# Side-chain recognition between a nanobody and a histidine phosphatase family protein

The target was a bacterial histidine phosphatase family protein.

Target sequence: MNNEKTIIILIRHGETMANRDGIFRGRKDFPLNKNGILQAQQLAEHIAKKFSLDAIYSGPLSRTTETAAPVAEKFNIPLQIEPRLNNISLGSWEGVPYSEIERKYPEQYHLWLTEPEKLRIPDGETLADVRIRSVESVDESVRKHTGQTIALVSHRAVIKPLIAGLIGLPAPYFWKIHIDNAAYCIIYHNLERGFEIYQSNINSYLGQFVVEEGG

Starting nanobody, numbered sequentially along the chain: QVQLVESGGGVVQPGRSLRLSCAASGSITRPQIMGWYRQAPGKQRELVASITDEFGAENYADSVKGRFTISRDNSKNTMYLQMNSLKPEDTAVYYCYANIIVSPNPDREILYRYWGQGTQVTVSS

The two are predicted to dock like this:
């Protein structure tokens, strides 16, 4: 009889200068830019009109906490930090422009563009590593919040492997899933069906988007 | 308990400079990010500049790039905003802020944002 539906609002952080300028990010802490701050405000107003919200979690980097905080404020609930939602570690690629990586490591950059699930950067994580820790976090969250609505604020490189892990998508999946800065997906969970992607890349409340062509 | 106290506001002529300071109470917390917002009469509060803890990554509103510089002195728990080439449109109350992650118990980390009381900057001829 525990077939209550849990609703997960899975949110990508708002825009940073690194998104606009085509810079690999990983765990380097790029804060939201002016557009990202506006996106977070627009997101919060939209979420408050559409949902009730019982809990909100974000990864620890400022771009995710700054995206999540206006939402938490609208519902008068604390913003909780979930380390397993932190961005993929990209090792020596962190903070480096896409064009510089393309020039220095053309084969690895090509792999990033075509089969990122096979890419291994020294001192970095793989997408499989991220899938494991993010799925663990969500499995715990649905047990803790059965029948509730929760929000999770994270990164593109976490959300995509997470979705793939929750619904069993084989590689390659990364470039087949799209989510804009400050956009969200709705995921349902119950004991009968498991996880279901109900809607993806909801962005109707946002004005301006960065087109991220180089990755 | 974190308290933020701004100082350095005032009335200046266009083209002049001001330096705002934001002193944090105690030295016991390290903010994830600190920065400045401003609010002009009848307008929404807007980000002016921010700086992150670990790498000192700086962010500026387009309207102040090249004119304003954010910095911090960890030895004094103080953040500064150097405002050069001030324009009448820079007139506003300036608020410093800090985002701080705390652990109210061993199993939880919570983010709080703290605000100062604000300091008035008026640029007029």
């Amino acid at each position: 009889m525990n077939n209550e539906k849990t609703i997960i609002i899975l949110i990508r952080h708002g825009e940073t200068m690194a998104n606009r300028d085509g810079i690999f990010r990983g765990r380097k802490d790029f804060p939201l830019n002016k557009n990202g701050i506006l996106q977070a405000q627009q997101l919060a107003e939209h979420i408050a009109k559409k949902f009730s919200l019982d809990a909100i979690y974000s990864g620890p980097l400022s771009r995710t906490t700054e995206t999540a905080a206006p939402v938490a404020e609208k519902f008068n609930i604390p913003l909780q930090i979930e380390p397993r939602l932190n961005n993929i570690s990209l090792g020596s690629w962190e903070g480096v422009p896409y064009s510089e990586i393309e020039r220095k490591y053309p084969e690895q950059y090509h792999l990033w563009l075509t089969e990122p699930e096979k890419l291994r950067i020294p001192d970095g994580e793989t997408l499989a590593d991220v899938r494991i820790r993010s799925v663990e976090s969500v499995d715990e969250s649905v047990r803790k919040h059965t029948g509730q609505t929760i929000a999770l604020v994270s990164h593109r490189a976490v959300i995509k492997p997470l979705i793939a892990g929750l619904i069993g998508l084989p590689a390659p999946y990364f470039w087949k899933i799209h989510i804009d800065n400050a956009a969200y997906c709705i995921i349902y969970h119950n004991l009968e069906r498991g996880f279901e992607i109900y809607q993806s890349n909801i962005n109707s409340y946002l004005g301006q988007f960065v087109v991220e062509e180089g990755g | 308990q974190v308290q933020l106290v701004e100082s350095g506001g005032g009335v200046v002529q266009p083209g002049r400079s001001l330096r705002l300071s934001c002193a944090a109470s105690g030295s016991i917390t390290r903010p994830q990010i600190m920065g400045w917002y401003r609010q002009a009469p009848g307008k929404q509060r807007e980000l002016v500049a921010s700086i992150t803890d670990e790498f000192g990554a700086e962010n500026y509103a387009d309207s102040v790039k090249g004119r304003f510089t954010i910095s911090r002195d960890n030895s004094k728990n103080t953040m500064y905003l150097q405002m050069n080439s001030l324009k009448p449109e820079d007139t506003a109350v300036y608020y410093c802020y800090a985002n701080i992650i705390v652990s109210p118990n061993p199993d939880r980390e919570i983010l709080y944002r703290y605000w100062g009381q604000g300091t008035q900057v008026t640029v007029s001829s």

All structures and outcomes described here were computed predictions, and no binding was measured.

## 1. Q32M

The CDR1 mutation Q32M came out far behind the starting nanobody, the initial reference, in the prediction. The binder's Gln32 had hydrogen-bonded to the target's Pro60 backbone and to Thr65, while resting against Ser62 and Thr65 in a helix. Methionine has a similar reach but lacks the amide, which may explain why the variant could not be placed reliably.

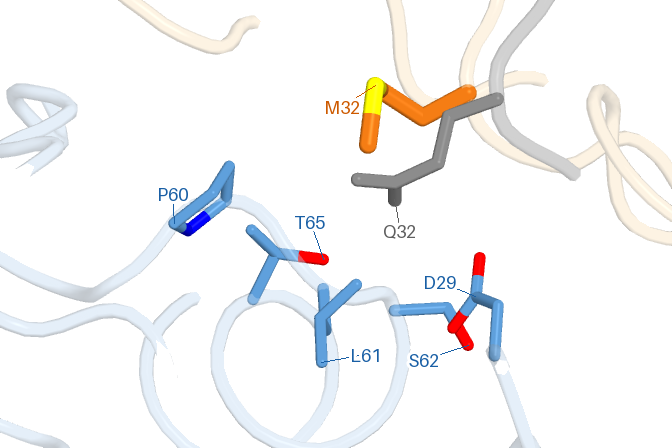
Q32M near target Pro60, Ser62 and Thr65, with the old side chain gray, the new one orange and target residues blue. Here and below, any dashes link polar atoms that lie close in one sampled model; only those that persist from model to model count as bonds in the text.

## 2. I33Q

Computed binding went down sharply with I33Q, also in CDR1. The binder's Ile33 had only grazed target Pro31 and Glu66, yet glutamine left the model without a dependable complex. Such faint contacts did not explain so large a loss.

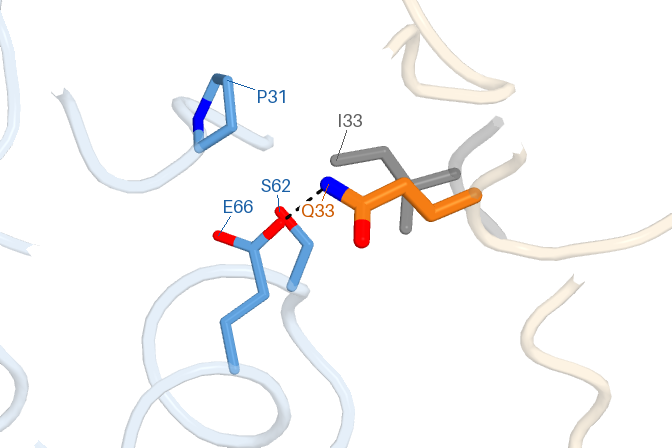
I33Q beside target Pro31, Ser62 and Glu66.

## 3. L111F

In CDR3, L111F greatly underperformed the reference in silico. The binder's Leu111 had nestled against target Thr65 and Leu79 and formed a backbone-to-backbone hydrogen bond with Leu79. With phenylalanine, the binding mode became uncertain. A rigid ring may have been too bulky to let the backbones stay close.

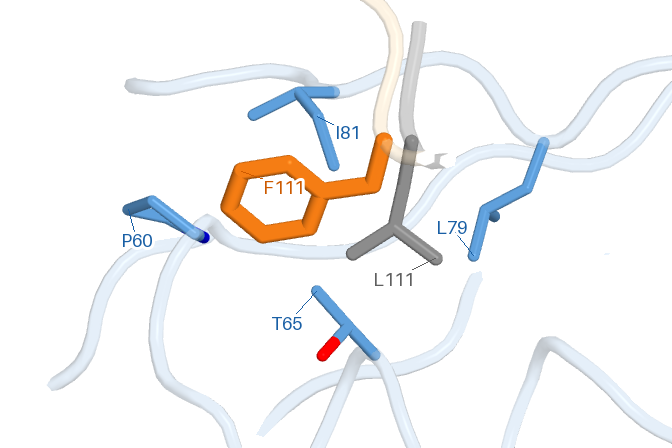
L111F superimposed on the reference pose, with target Thr65, Leu79 and Ile81.

## 4. L111Y

L111Y fell far behind the reference in the prediction. The fit of the binder's leucine against target Thr65 and Leu79 gave way to a poorly defined complex. Since both aromatic replacements fared badly, ring size or shape was a likelier cause than the tyrosine hydroxyl.

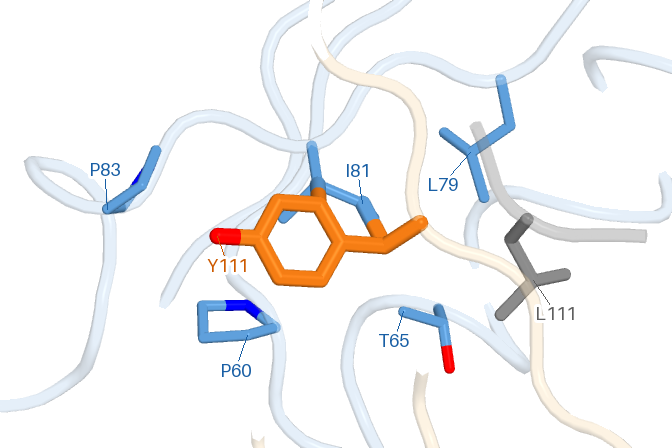
L111Y among target Pro60, Thr65, Leu79 and Ile81.

## 5. Q32T

With Q32T in CDR1, computed binding dropped steeply. No trustworthy arrangement replaced the one in which the binder's glutamine bonded to target Pro60 and Thr65. Threonine can form hydrogen bonds, so polarity alone seemed insufficient: a hydroxyl on a short, branched side chain presents a different geometry from an amide.

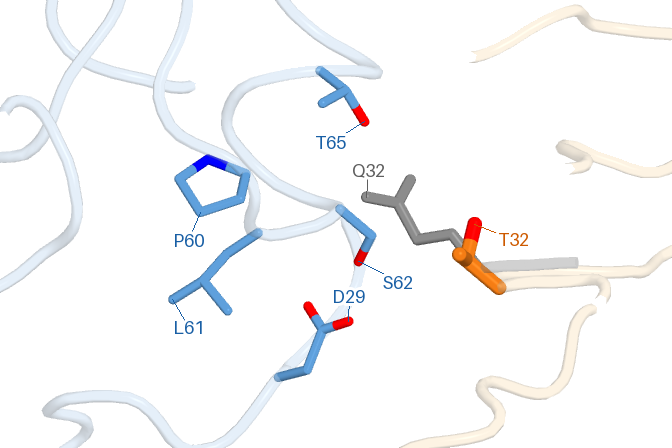
Q32T overlaid on the reference pose, near target Pro60, Ser62 and Thr65.

## 6. T52V

The CDR2 variant T52V underperformed the reference in silico by a wide margin. The binder's Thr52 had lain against Pro31 in a target loop, whereas the valine variant had no well-supported position. Valine keeps threonine's shape but trades its hydroxyl for a methyl group. The hydroxyl therefore appeared to matter, although the proline contact did not show why.

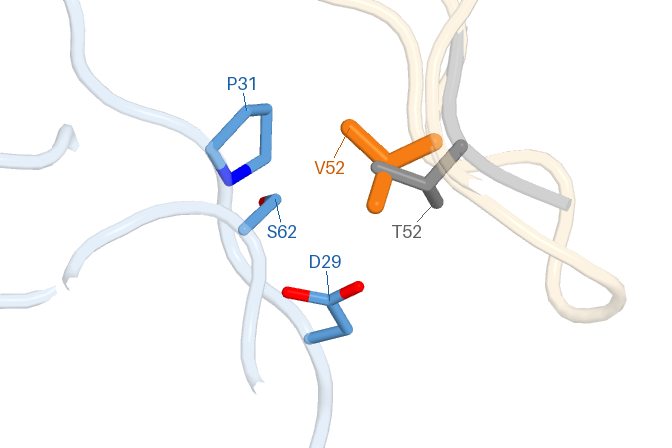
T52V laid onto the reference pose, with target Asp29, Pro31 and Ser62.

## 7. I33K

The prediction put the CDR1 mutation I33K far behind the reference. The binder's isoleucine had made only glancing contact with target Pro31 and Glu66. Lysine might in principle have paired with that glutamate, but no convincing complex emerged. Together with I33Q, this suggested that long polar side chains were unsuitable here, perhaps because isoleucine helped shape the binder's own loop.

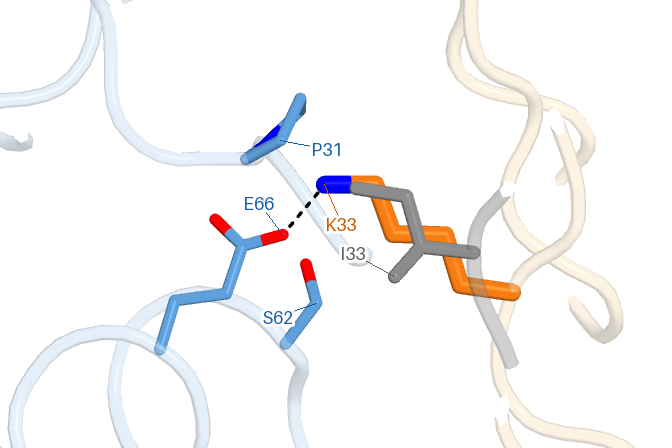
I33K near target Pro31, Ser62 and Glu66.

## 8. R113N

R113N, in CDR3, sent computed binding far down. The binder's Arg113 had formed a salt bridge with Glu66 on the target helix, and with asparagine the model could not settle on a docking arrangement. The shorter, neutral residue presumably lacked both the reach and the charge to serve this carboxylate.

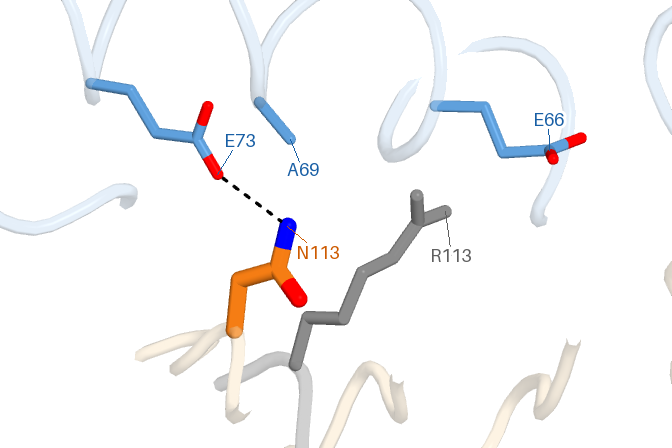
R113N with target Glu66, Ala69 and Glu73.

## 9. Q32D

Q32D underperformed the reference in silico, though less severely than the earlier mutations at this CDR1 position. The binder's glutamine had bonded to target Thr65 and the Pro60 backbone, while the aspartate variant's placement was doubtful. A charged carboxylate accepts hydrogen bonds but cannot donate one, and a proline's backbone offers only an acceptor. Loss of the donor was thus a plausible cause.

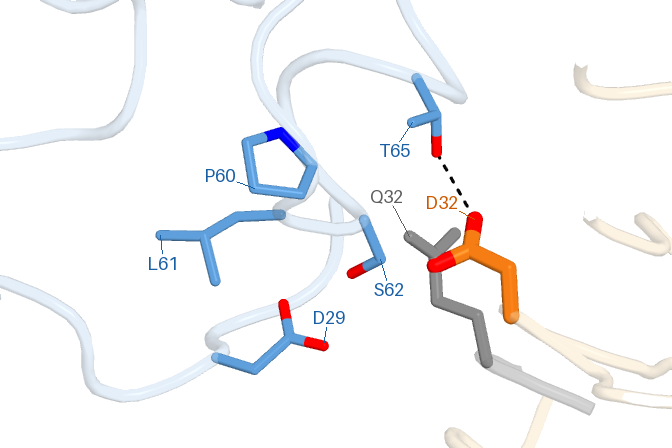
Q32D beside target Asp29, Pro60, Ser62 and Thr65.

## 10. Y97P

Computed binding went down heavily with Y97P, at the base of CDR3. The binder's Tyr97 had scarcely brushed target Glu66, so lost contact did not account for the absence of a credible complex. Proline restricts the backbone and removes its amide hydrogen, and it may have disturbed the footing of the loop.

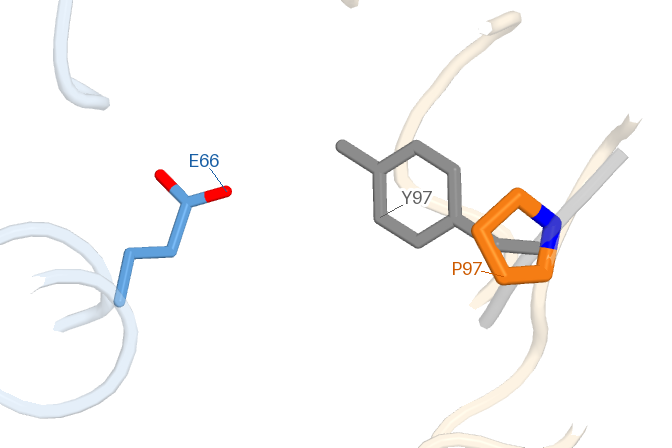
Y97P superimposed on the reference pose, next to target Glu66.

## 11. A57I

The CDR2 mutation A57I came out ahead of the reference in the prediction. The binder's Ala57 had hardly reached target Pro31, but isoleucine lay along the loop residues Lys28, Asp29, Phe30 and Pro31. Elsewhere, the binder's Ile33 gained contact with target Ser62. The larger hydrophobic side chain probably filled space that alanine had left open. A57I was carried forward in the new reference.

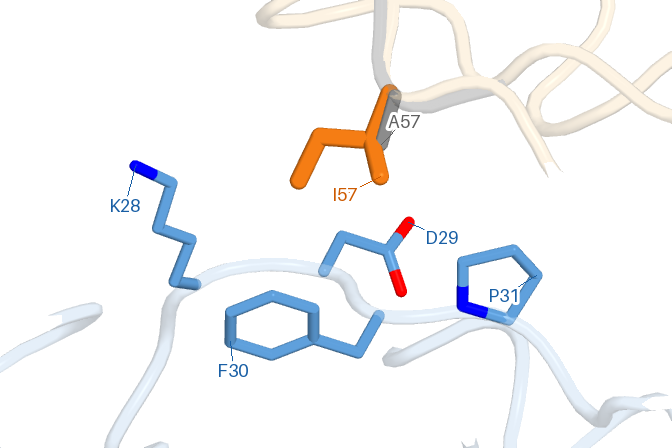
A57I with target Lys28, Asp29, Phe30 and Pro31.

## 12. Q32N

Added to A57I, the CDR1 mutation Q32N greatly outperformed the reference in silico. Like glutamine, the binder's Asn32 hydrogen-bonded to target Thr65 and the Pro60 backbone and sat against Ser62 and Thr65. Because the partners were unchanged, the contacts alone did not explain the gain.

Asparagine did preserve the amide that methionine, threonine and aspartate lacked. Being one methylene shorter than glutamine, it may have held that group in place with less strain or flexibility. Q32N/A57I became the reference.

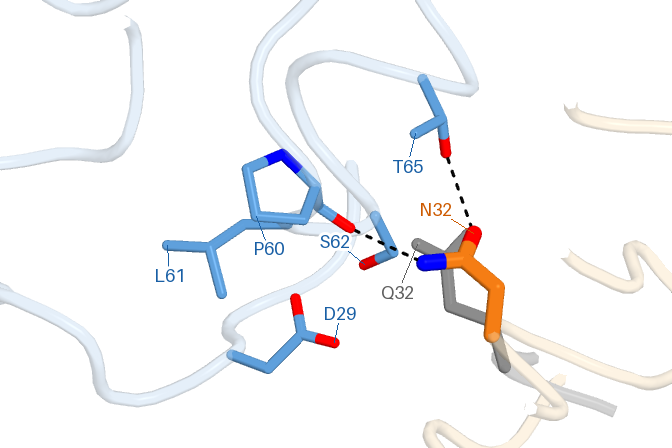
Q32N near target Pro60, Ser62 and Thr65.

## 13. N99L

N99L, in CDR3, came out far behind in the prediction. In the reference, the binder's Asn99 had hydrogen-bonded to target Glu66. Leucine is comparable in size but has no side-chain donor, and it yielded no reliable complex. It may have left the carboxylate facing a nonpolar surface in place of a bonding partner.

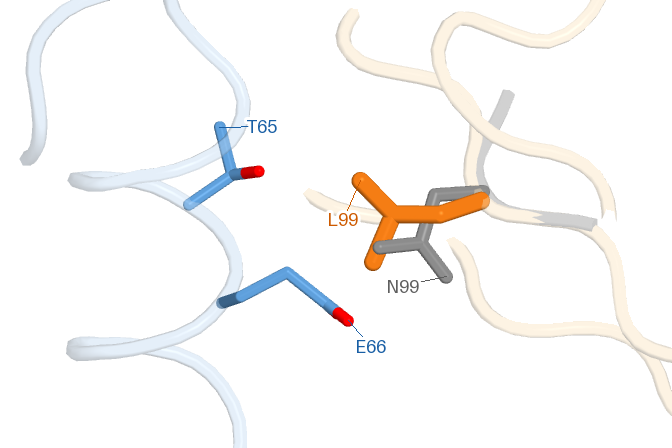
N99L overlaid on the reference pose, with target Thr65 and Glu66.

## 14. I110L

Computed binding stayed about level with the CDR3 mutation I110L. The binder's Ile110 had lightly skimmed target Pro78, Leu79 and Gln80, whereas leucine leaned more fully on Gln80 in a strand. The position seemed to tolerate either isomer, but the closer contact brought no evident advantage, and the reference kept Ile110.

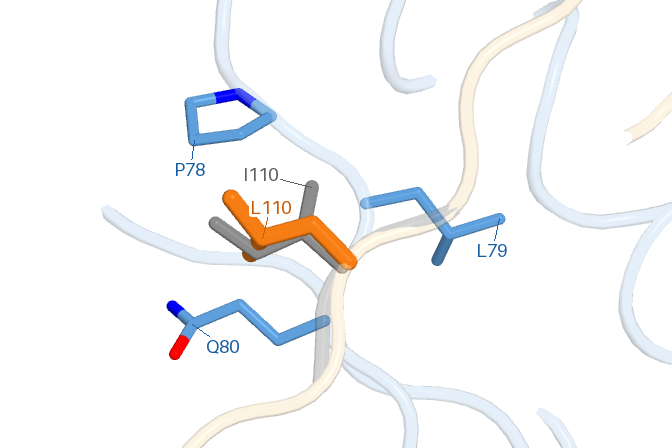
I110L alongside target Pro78, Leu79 and Gln80.

## 15. N32K

In CDR1, N32K severely underperformed the reference in silico. The binder's asparagine had linked target Pro60 and Thr65 through hydrogen bonds, while lysine left the interface unresolved. Lysine can donate hydrogen bonds, but it is long and charged. The result supported the inference that this site preferred a neutral amide.

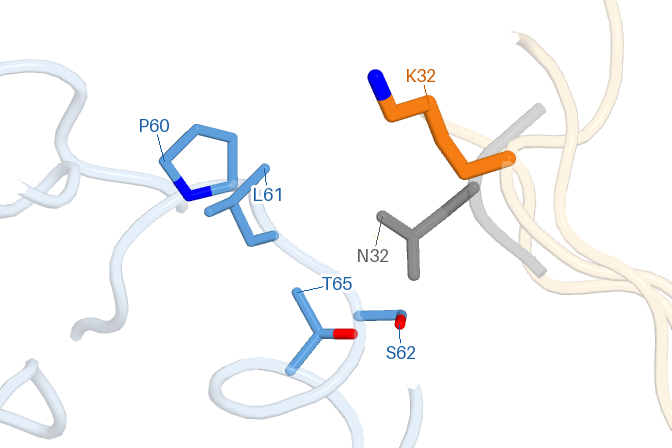
N32K laid onto the reference pose, near target Pro60, Ser62 and Thr65.

## 16. R113Y

A large fall in computed binding followed the CDR3 mutation R113Y. It removed the binder's salt bridge to target Glu66, and the model found no secure alternative arrangement. Tyrosine reaches farther than asparagine, yet neither neutral residue could stand in for arginine, which pointed to a need for positive charge.

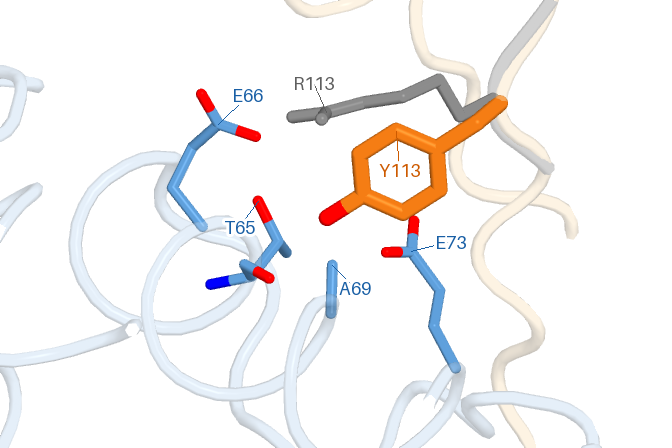
R113Y superimposed on the reference pose, with target Thr65, Glu66, Ala69 and Glu73.

## 17. F55D

Computed binding went up with F55D in CDR2. The binder's Phe55 had rested on target Lys28 and Asp29. Aspartate kept the contact with Lys28 and formed a hydrogen bond to the Asp29 backbone. A small acceptor apparently suited this polar stretch of loop better than an aromatic ring did. The nearby lysine may also have favored a negative charge, although no salt bridge was modelled. The mutation was retained.

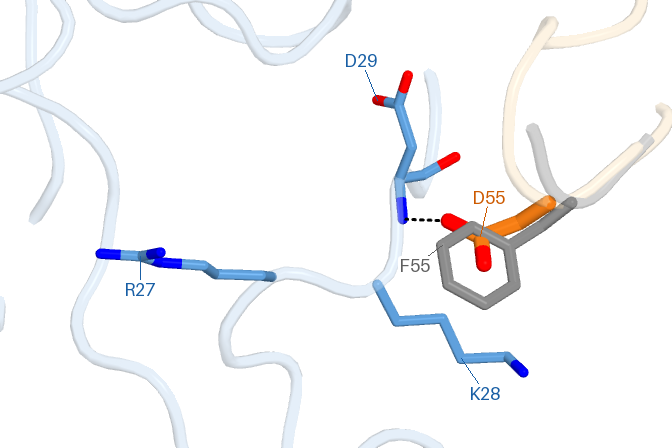
F55D beside target Arg27, Lys28 and Asp29.

## The resulting nanobody

The best design was Q32N/F55D/A57I. It came out far ahead of the starting nanobody in the prediction, and its interface was modelled with confidence.

Final sequence: QVQLVESGGGVVQPGRSLRLSCAASGSITRPNIMGWYRQAPGKQRELVASITDEDGIENYADSVKGRFTISRDNSKNTMYLQMNSLKPEDTAVYYCYANIIVSPNPDREILYRYWGQGTQVTVSS

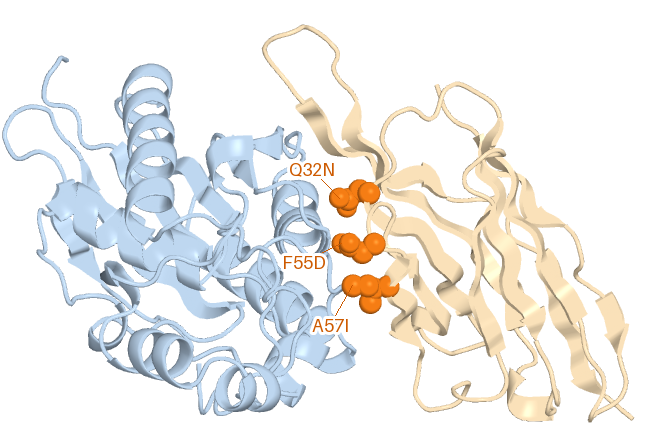
The whole final complex, with the target pale blue, the binder pale orange and the Q32N/F55D/A57I side chains as orange spheres.

## What the predictions favored

At the target helix, the predictions favored closely matched polar groups. Binder position 32 called for a neutral amide, preferably asparagine, to bond with target Thr65 and the neighboring Pro60 backbone. Target Glu66 was served by a hydrogen bond from the binder's Asn99 and a salt bridge from Arg113, with the binder's hydrophobic Ile33 lying alongside.

At the target loop from Lys28 to Leu32, they favored aliphatic bulk at binder position 57 amid small polar residues. In the final model, the binder's Thr52 and Asp55 bonded to the backbone of target Asp29, and its Asn59 to that of target Leu32. Along the target's Leu79 to Ile81 segment, the binder's Glu109 and Leu111 paired backbone to backbone, and its Arg108 bonded to target Gln80. Leucine was preferred at binder position 111, and either leucine or isoleucine served at 110. Positions 59, 108 and 109 were not varied, so their preferences remained unknown.

The binder changes to avoid, according to the predictions, were loss of the amide at 32, long polar residues at 33, valine at 52, proline at 97, aromatic rings at 111, and removal of the hydrogen-bond donor at 99 or the positive charge at 113.